Minibinder designs against an Ecp2 effector domain-containing protein from Sordariaceae

Target sequence (possibly one domain of the protein): MPSPSAILRLASFAILPLAVLGRTVRPYMLPRDANTTSDGLIHPKQLTFSVNCSISDHYGHGNGVLEGFHYLMSRGGMPGNKPGSCGRISCSHDTGIHWCNEDKTKRKELESYQVIARAVMEIFQQKPCWQNFDDDDFMGAGIKGKALVDGEDWSVWVSHEDCSAASV

Starting binder and first lead: FEGYSPDEIVEIFDKAAEAAKEAGKSEEFKKVFHEVFMPEALEELKDVKENNPDKEYYDDIKHQLMVIRLKYEEL

Modelled complex:
């Protein structure tokens, strides 16, 4: 099984020090300061999050998060919510993604749906928010959590939700 | 043994994706990612499960591979 071949092919498109495969001084070349790489792939560090993984007894599913995240990344426009209101922006595979305007006095519009996707990624990356379902499905894992965006009075939460429920 | 840690694998991908973008080859990067890397990574994950009874280690690798998939399927 040629384990390194996939890594080698990716490296051949970009930088070719694959013989050193990240076990050398390569970490010294990538301090993750957002101002080092102008605007490529890296978002500014000014979005910081406080994540609470204990928001529900029931996990969403990895496939639902995958579909919701891609929808949020591809959708244009500026999402808006009334003061103190939440809106469901995705539900699939019994996994709901919501964002809430935590400002109780003013309507809020976010600059993009992509900032919500960033918050979803932050929840997904927190080990306590993630739990393996121990099945044969690679995406078979539970995700739940709420990310409060520091200093901006809005939040995103991900959890189990019955996507077919008409009135609960 | 002679594997990489999950964090090292993510770091390699972040560098490769950025370099591909700078070279104007993001579509080629996505193709290799979906057609070569992910299938081989999934096979390696199965090998880890069969050869390493340490559940925490398996879960950490699975978690990081799911993060990678989520992060790079948008490309």
């Amino acid at each position: 099984m040629p384990s390194p071949s996939a890594i080698l092919r990716l490296a051949s498109f970009a930088i070719l020090p694959l013989a050193v495969l990240g076990r050398t001084v390569r970490p010294y070349m990538l301090p993750r300061d957002a101002n080092t790489t102008s605007d490529g792939l890296i978002h500014p560090k000014q979005l910081t999050f406080s994540v609470n993984c204990s928001i529900s007894d029931h996990y969403g599913h990895g496939n639902g998060v995958l579909e919701g995240f891609h929808y949020l990344m591809s959708r244009g426009g500026m999402p808006g919510n009334k003061p103190g209101s939440c809106g469901r922006i995705s539900c699939s595979h019994d996994t709901g993604i919501h964002w809430c305007n935590e400002d109780k006095t003013k309507r809020k519009e976010l600059e993009s749906y992509q900032v919500i996707a960033r918050a979803v990624m932050e929840i997904f990356q927190q080990k306590p928010c993630w739990q393996n379902f121990d099945d044969d499905d690679f995406m078979g894992a539970g995700i739940k959590g709420k990310a409060l965006v520091d200093g901006e009075d809005w939040s995103v939460w991900v959890s189990h939700e019955d996507c077919s429920a008409a009135s609960v | 043994f002679e594997g990489y840690s999950p964090d090292e694998i993510v770091e390699i991908f972040d560098k490769a994706a950025e370099a591909a973008k700078e070279a104007g080859k993001s579509e080629e990067f996505k193709k290799v990612f979906h057609e070569v890397f992910m299938p081989e990574a999934l096979e390696e994950l199965k090998d880890v499960k069969e050869n390493n009874p340490d559940k925490e280690y398996y879960d950490d690798i699975k978690h990081q591979l799911m993060v990678i998939r989520l992060k790079y399927e948008e490309l």

Every structure and binding effect described here is predicted by computation rather than measured.

1. The first design combines V67M and E73N in the binder's third helix. V67 packs against target F124 and Q125, and E73 against target H70. Predicted affinity is about level, so the starting binder remains the current lead. The longer M67 also reaches target M121 and N73 moves to target L66, but binder E56 loses its salt bridge to target K127, which may offset any gain.

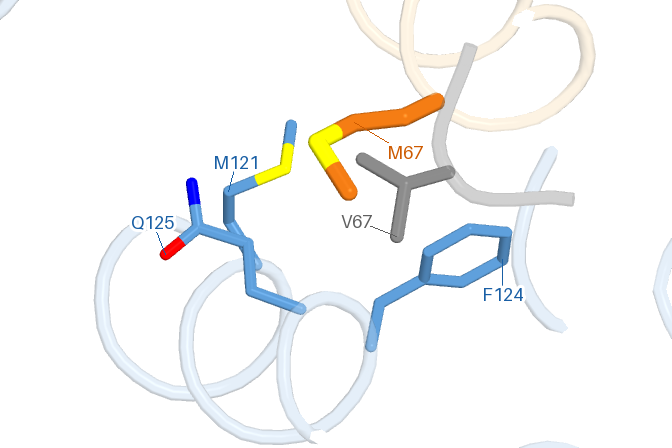
V67M beside target M121, F124 and Q125, with the old side chain gray, the new one orange and target residues blue. The close-ups each come from a single predicted structure, whose polar contacts are dashed; the text counts only contacts that most of the models share.

2. D60K reverses the charge of a binder residue that pairs with target K127. By the score, the design ties with the current lead and is set aside. K60 finds no lasting partner, so the lost salt bridge seems to contribute little.

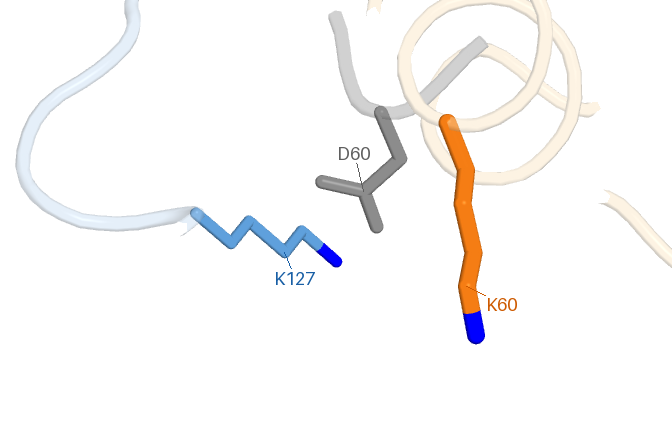
D60K and target K127.

3. F13N, E44Y and R69K come together. Binder F13 grazes target L10, E44 hydrogen-bonds to target S3, and R69 lies against target F138 and M139. Predicted affinity hardly moves, and the lead stays. Y44 gives up the hydrogen bond, while N13 and K69 keep their predecessors' contacts. Lysine's long aliphatic stem can plausibly pack much as arginine's does.

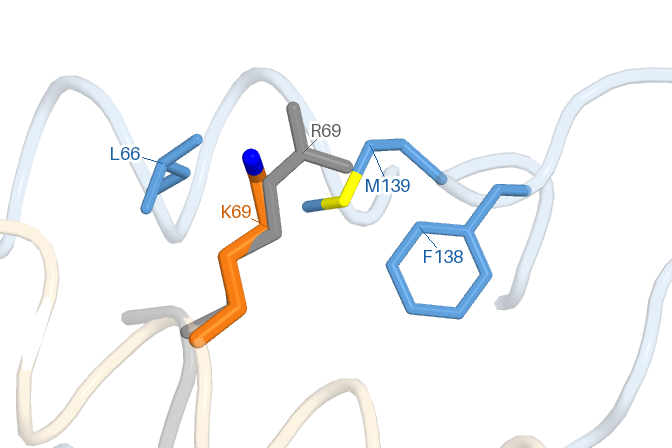
R69K with target L66, F138 and M139.

4. This design carries E18D, E28K and D59N. Of the old residues, only D59 engages the target, touching W130 and hydrogen-bonding to N132 close to the like-charged D134. The score is comparable, and the lead is kept. N59 retains the hydrogen bond without the repulsion, and K28 meets target F13. Binder K49 and Y58 pick up the target's D135–D136 loop segment, but binder K55 loses target D134, so the changes may cancel.

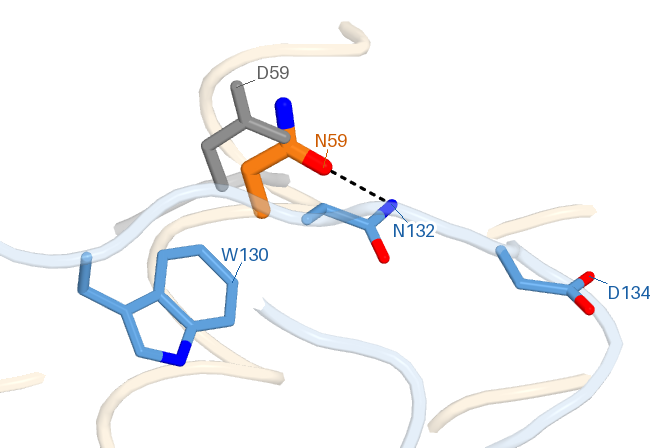
D59N near target W130, N132 and D134.

5. K21I replaces a first-helix lysine that only brushes target L41. Predicted affinity holds steady, leaving the lead in place. I21 has no stable contact, so its hydrophobic side chain apparently has nothing to bury itself against.

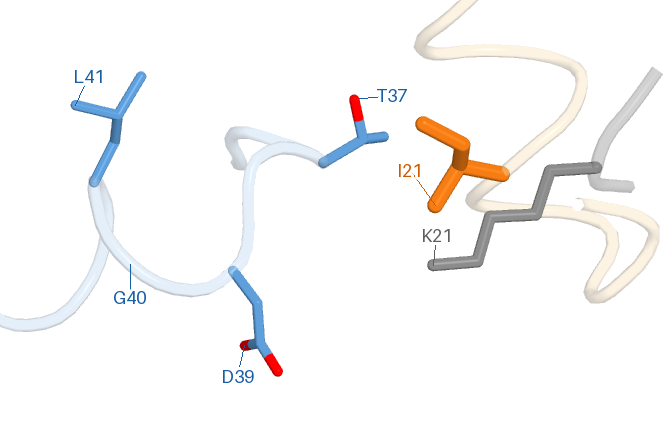
K21I with target T37, D39, G40 and L41.

6. E11G is paired with L70M. Binder E11 is at the fringe of target P27, while L70 sits among target L66, F69, M121 and F124. Neither superior nor inferior by the score, the design is not adopted. G11 makes no contact. M70 keeps all four partners, adds target V65 and makes a backbone hydrogen bond to target H70, suggesting that this greasy patch accepts either hydrophobic side chain.

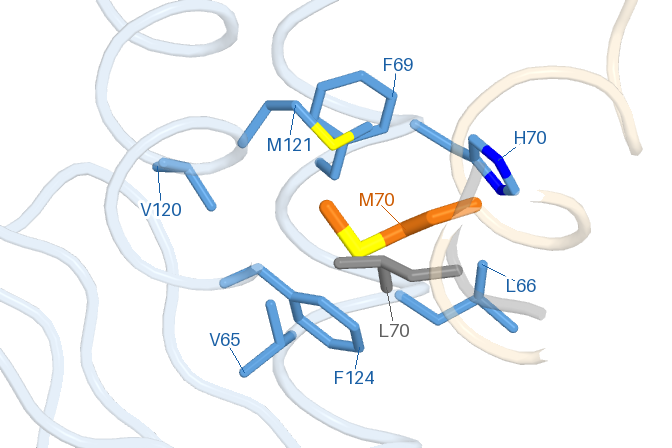
L70M among target V65, L66, F69, H70, M121 and F124.

7. H63F and M66P both alter the third helix. H63 hydrogen-bonds to the backbone of target F124 and touches Q125, K127 and W130, while M66 packs against target F124, W130, F138, M139 and A141. Predicted affinity falls sharply, and the design is discarded. No reliable bound arrangement emerges. Phenylalanine cannot make histidine's hydrogen bond and proline tends to break helices, so either mutation could be responsible.

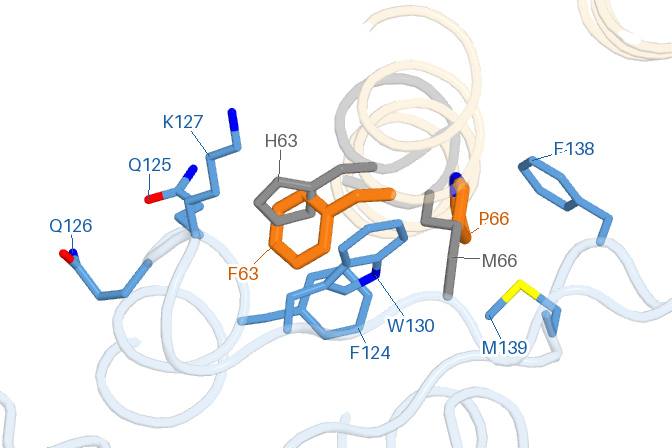
H63F and M66P overlaid on the lead's pose, near target F124, Q125, W130 and F138.

8. I12M and M66L change a binder residue with no steady partner and the methionine lying among target F124, W130 and F138. The design scores on a par with the current lead, which stands. M12 remains unengaged, and L66 keeps all of methionine's contacts except target A141. Methionine itself is therefore probably not required here.

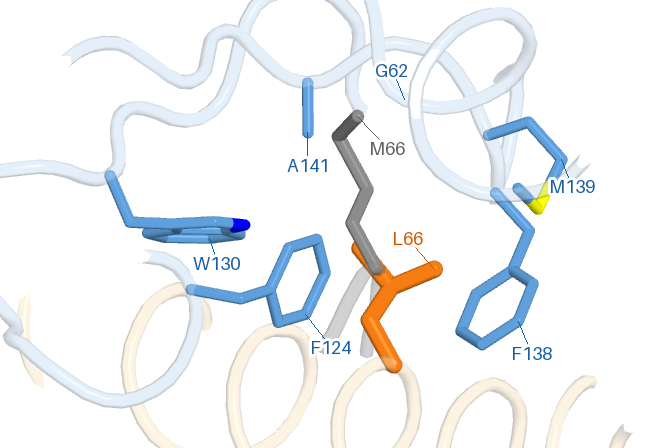
M66L with target F124, W130, F138, M139 and A141.

9. V36D and E40Y fall in the second helix, where V36 rests on target R9 and E40 skims target S5. There is no clear change in predicted affinity or any change of lead. D36 forms no steady bridge to R9, perhaps because it is too short, and Y40 only grazes target I15.

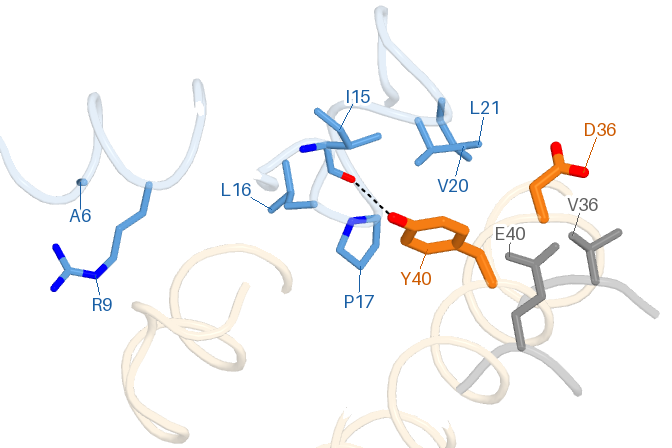
E40Y and V36D near target A6, R9 and I15.

10. E11F and E56Q replace the glutamate at the edge of target P27 and the one bridging to target K127. The score is much the same, so neither mutation is kept. Both new side chains lack steady contacts. As in design 2, a salt bridge to K127 looks dispensable.

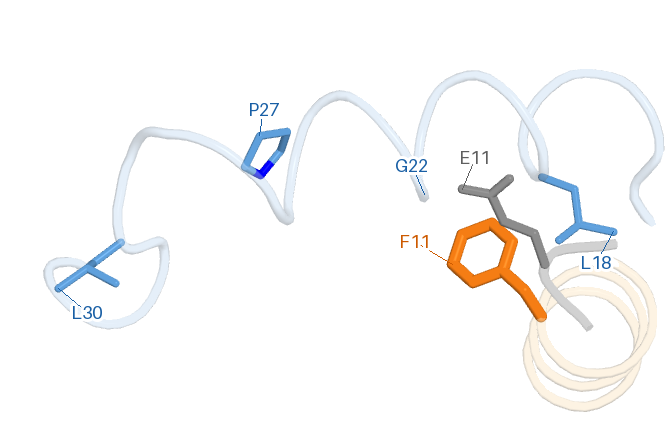
E11F with target L18, G22, P27 and L30.

11. D47Q removes a charge from a second-helix position with no regular target partner. Predicted affinity stays flat, and the lead carries on. Q47 is equally detached, which probably explains the indifference.

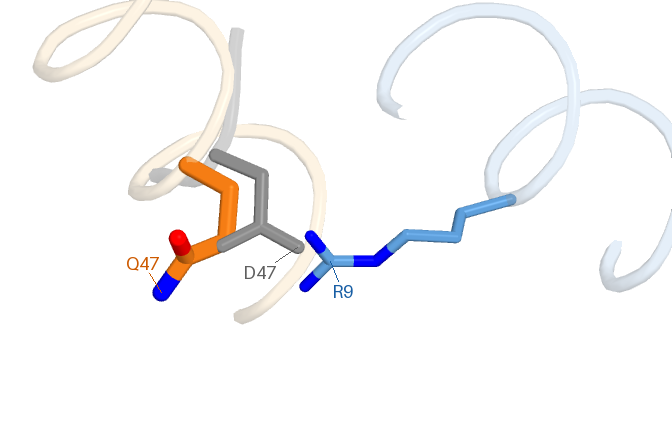
D47Q and target R9, with the earlier binder overlaid on the new pose.

12. V67I and R69Y alter the binder residues that touch target F124 and Q125, and target F138 and M139, respectively. The design is superior by the score and becomes the current lead. Both positions keep their partners, but the extra methyl group and the aromatic ring may fit these largely nonpolar surfaces more closely. Neither mutation is tested alone. Binder K49 and Y58 also engage the target's acidic loop, though they do so in design 4 without benefit.

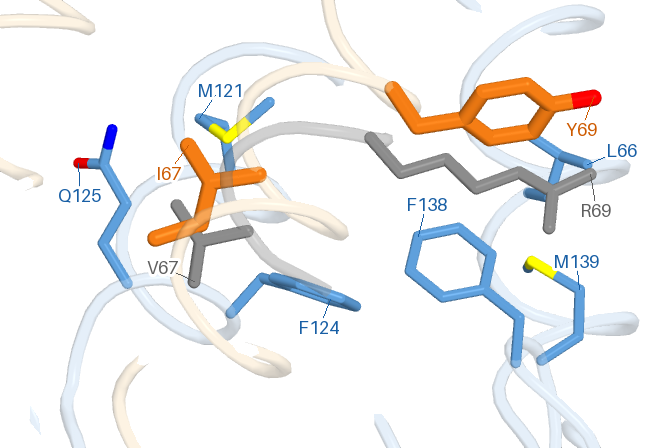
V67I and R69Y with target F124, Q125, F138 and M139.

13. L45S and K62R come next. Binder L45 packs on target F138. K62 touches target W130, N132 and F138, hydrogen-bonding to N132 and the backbone of D134, D137 and G140. The result is far inferior by the score and is dropped. S45 leaves F138, and R62 gains a salt bridge to target D135 but loses N132, F138 and G140. The likely cost is less packing around F138, a poorer fit of arginine in the lysine's site, or both.

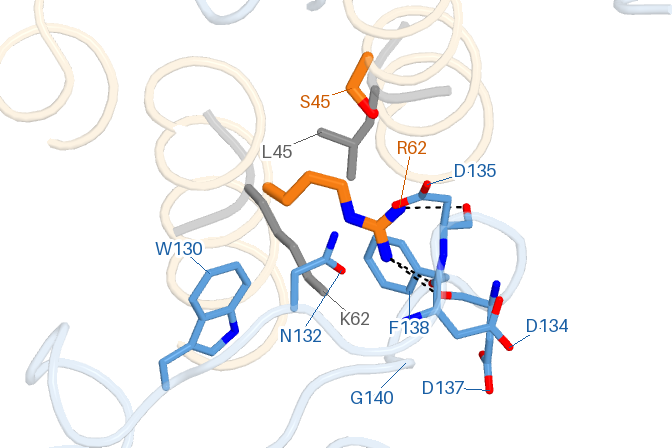
K62R and L45S near target N132, D135, F138 and G140, with the earlier binder overlaid on the new pose.

14. M66Q puts a polar side chain in place of the methionine contacting target F124, W130, F138, M139 and A141. Predicted affinity rises, making this the current lead. Q66 keeps the first four contacts and adds hydrogen bonds to W130 and the backbone of F138. Since leucine packs similarly in design 8 without a gain, these bonds are the likely advantage: the site looks hydrophobic but offers polar partners.

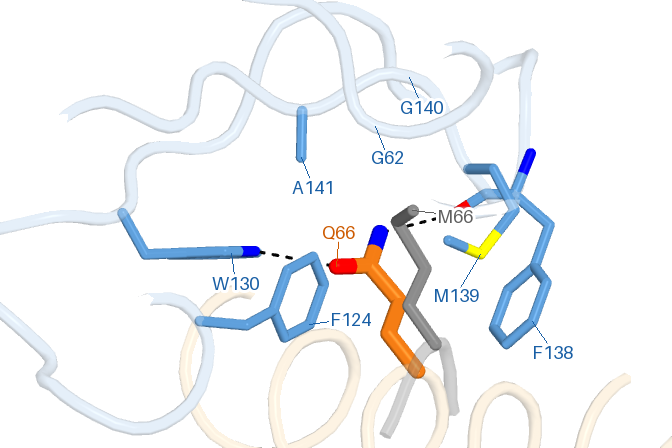
M66Q among target F124, W130, F138 and M139.

15. A16N, L42S and E44G are made together. In the current lead, A16 lightly touches target L10, L42 packs on target F138, and E44 on target L21. Predicted affinity falls, so the mutations are rejected. N16 meets target P17, while S42 and G44 lose contact. Uncovering F138 may again be costly, though glycine could also loosen the second helix.

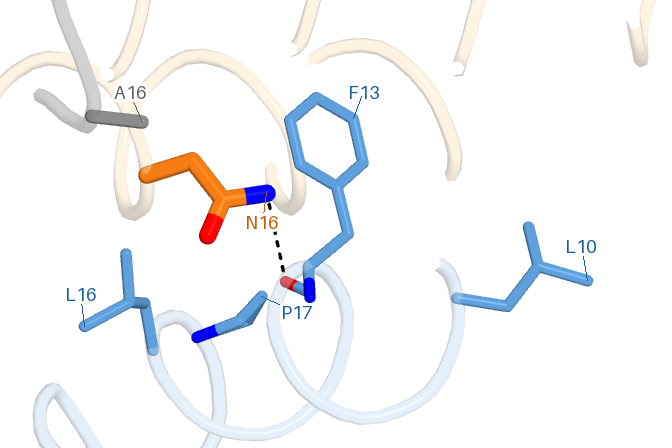
A16N near target L10, F13, L16 and P17.

16. This design introduces Y4L, D60I and H63I. Binder Y4 touches target V20 and bonds to the V25 backbone, D60 pairs with target K127, and H63 bonds to the target F124 backbone while packing on F124, Q125 and W130. It is markedly inferior by the score, and the lead is retained. The complex cannot be modelled with confidence. Design 2 tolerates losing D60 and design 7 also replaces H63, so suspicion falls on the histidine, although no design isolates it.

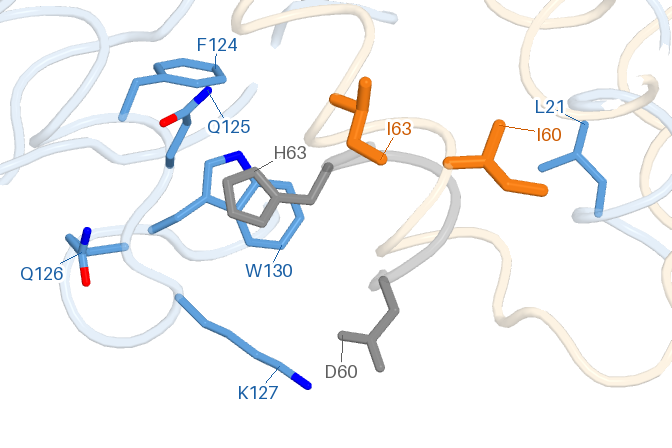
H63I and D60I overlaid on the lead's pose, near target F124, Q125, K127 and W130.

17. V36E, E73I and E74M are combined. V36 has no steady partner in the current lead, while E73 and E74 both touch and hydrogen-bond to target H70. Predicted affinity rises, and the design takes the lead. E36 forms the salt bridge to target R9 that the shorter aspartate misses in design 9. I73 stays against H70, and M74 settles among target F69, M73, A117, R118 and M121. Covering that mostly nonpolar patch plausibly helps, but the credit cannot be divided among the three mutations.

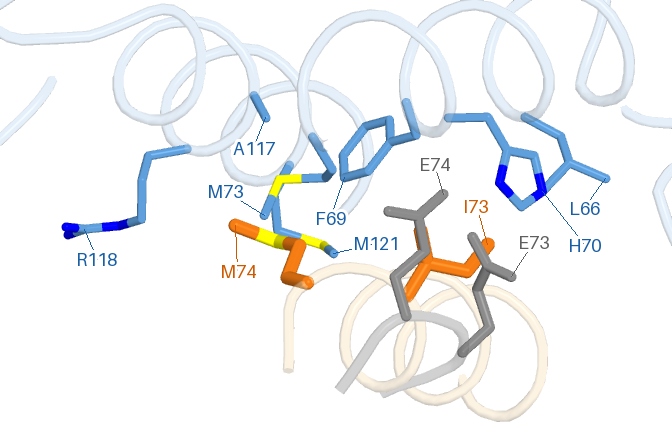
E74M and E73I with target F69, H70, M73 and M121, the earlier binder overlaid on the new pose.

18. F33I and I61L change a binder residue that just reaches target L10 and another with no steady target contact. Predicted affinity falls steeply, and the lead is unchanged. Neither new residue holds on to the target, and binder Y4 and I12 lose target I7, with I12 also leaving A11. The mutated residues' contacts do not explain so large a drop, but disturbed packing between the binder's own helices might.

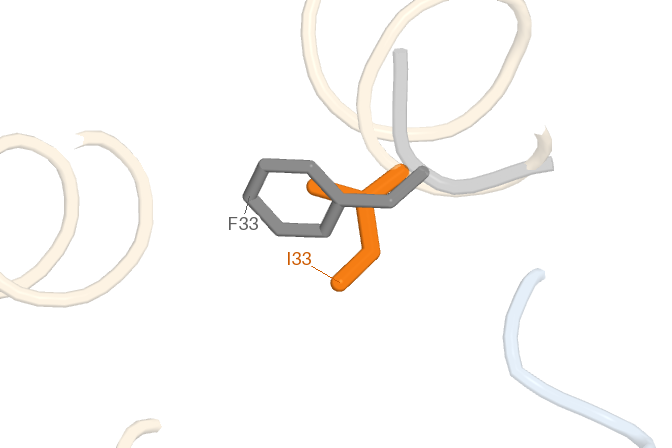
F33I, with the earlier binder overlaid on the new pose and no target residue close enough to show.

The best binder is design 17, which carries V36E, M66Q, V67I, R69Y, E73I and E74M. It is far superior to the starting binder by the score, and its interface is modelled with confidence.

Final sequence: FEGYSPDEIVEIFDKAAEAAKEAGKSEEFKKVFHEEFMPEALEELKDVKENNPDKEYYDDIKHQLQIIYLKYIML

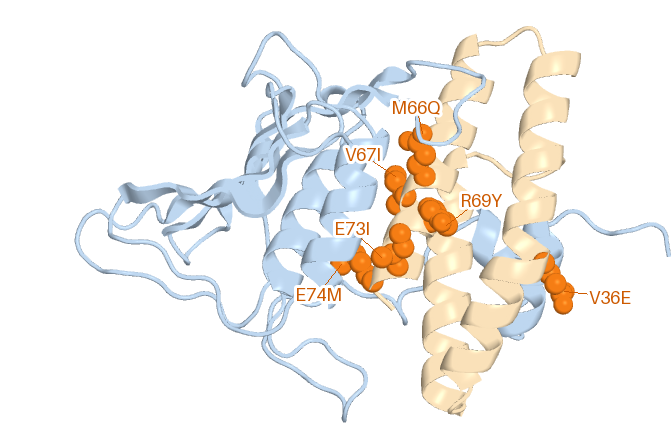
The final complex, with the target pale blue, the binder pale orange and side chains that differ from the start as orange spheres.

The predictions favor a binder whose third helix combines packing with well-placed hydrogen bonds. They support lysine at binder position 62 for target N132 and the nearby loop backbone, histidine at 63 for the target F124 backbone, and glutamine at 66 for target W130 and F138. Only the glutamine's benefit is shown by a single mutation.

Around these, the preferred binder side chains are hydrophobic or aromatic: M38, L42, L45, L65 and Y69 against target F138, and I67, L70, I73 and M74 along the target's helices bearing F69, H70, M121 and F124. The binder's first two helices cover target I7, L10 and F13, with glutamate at binder position 36 reaching target R9. Individual salt bridges to target K127 appear optional.

The changes to avoid, each seen only alongside other mutations, are proline at binder position 66, nonpolar replacements for H63, arginine at 62, serine at 42 or 45, and reshaping F33 and I61, which may matter despite having little or no target contact.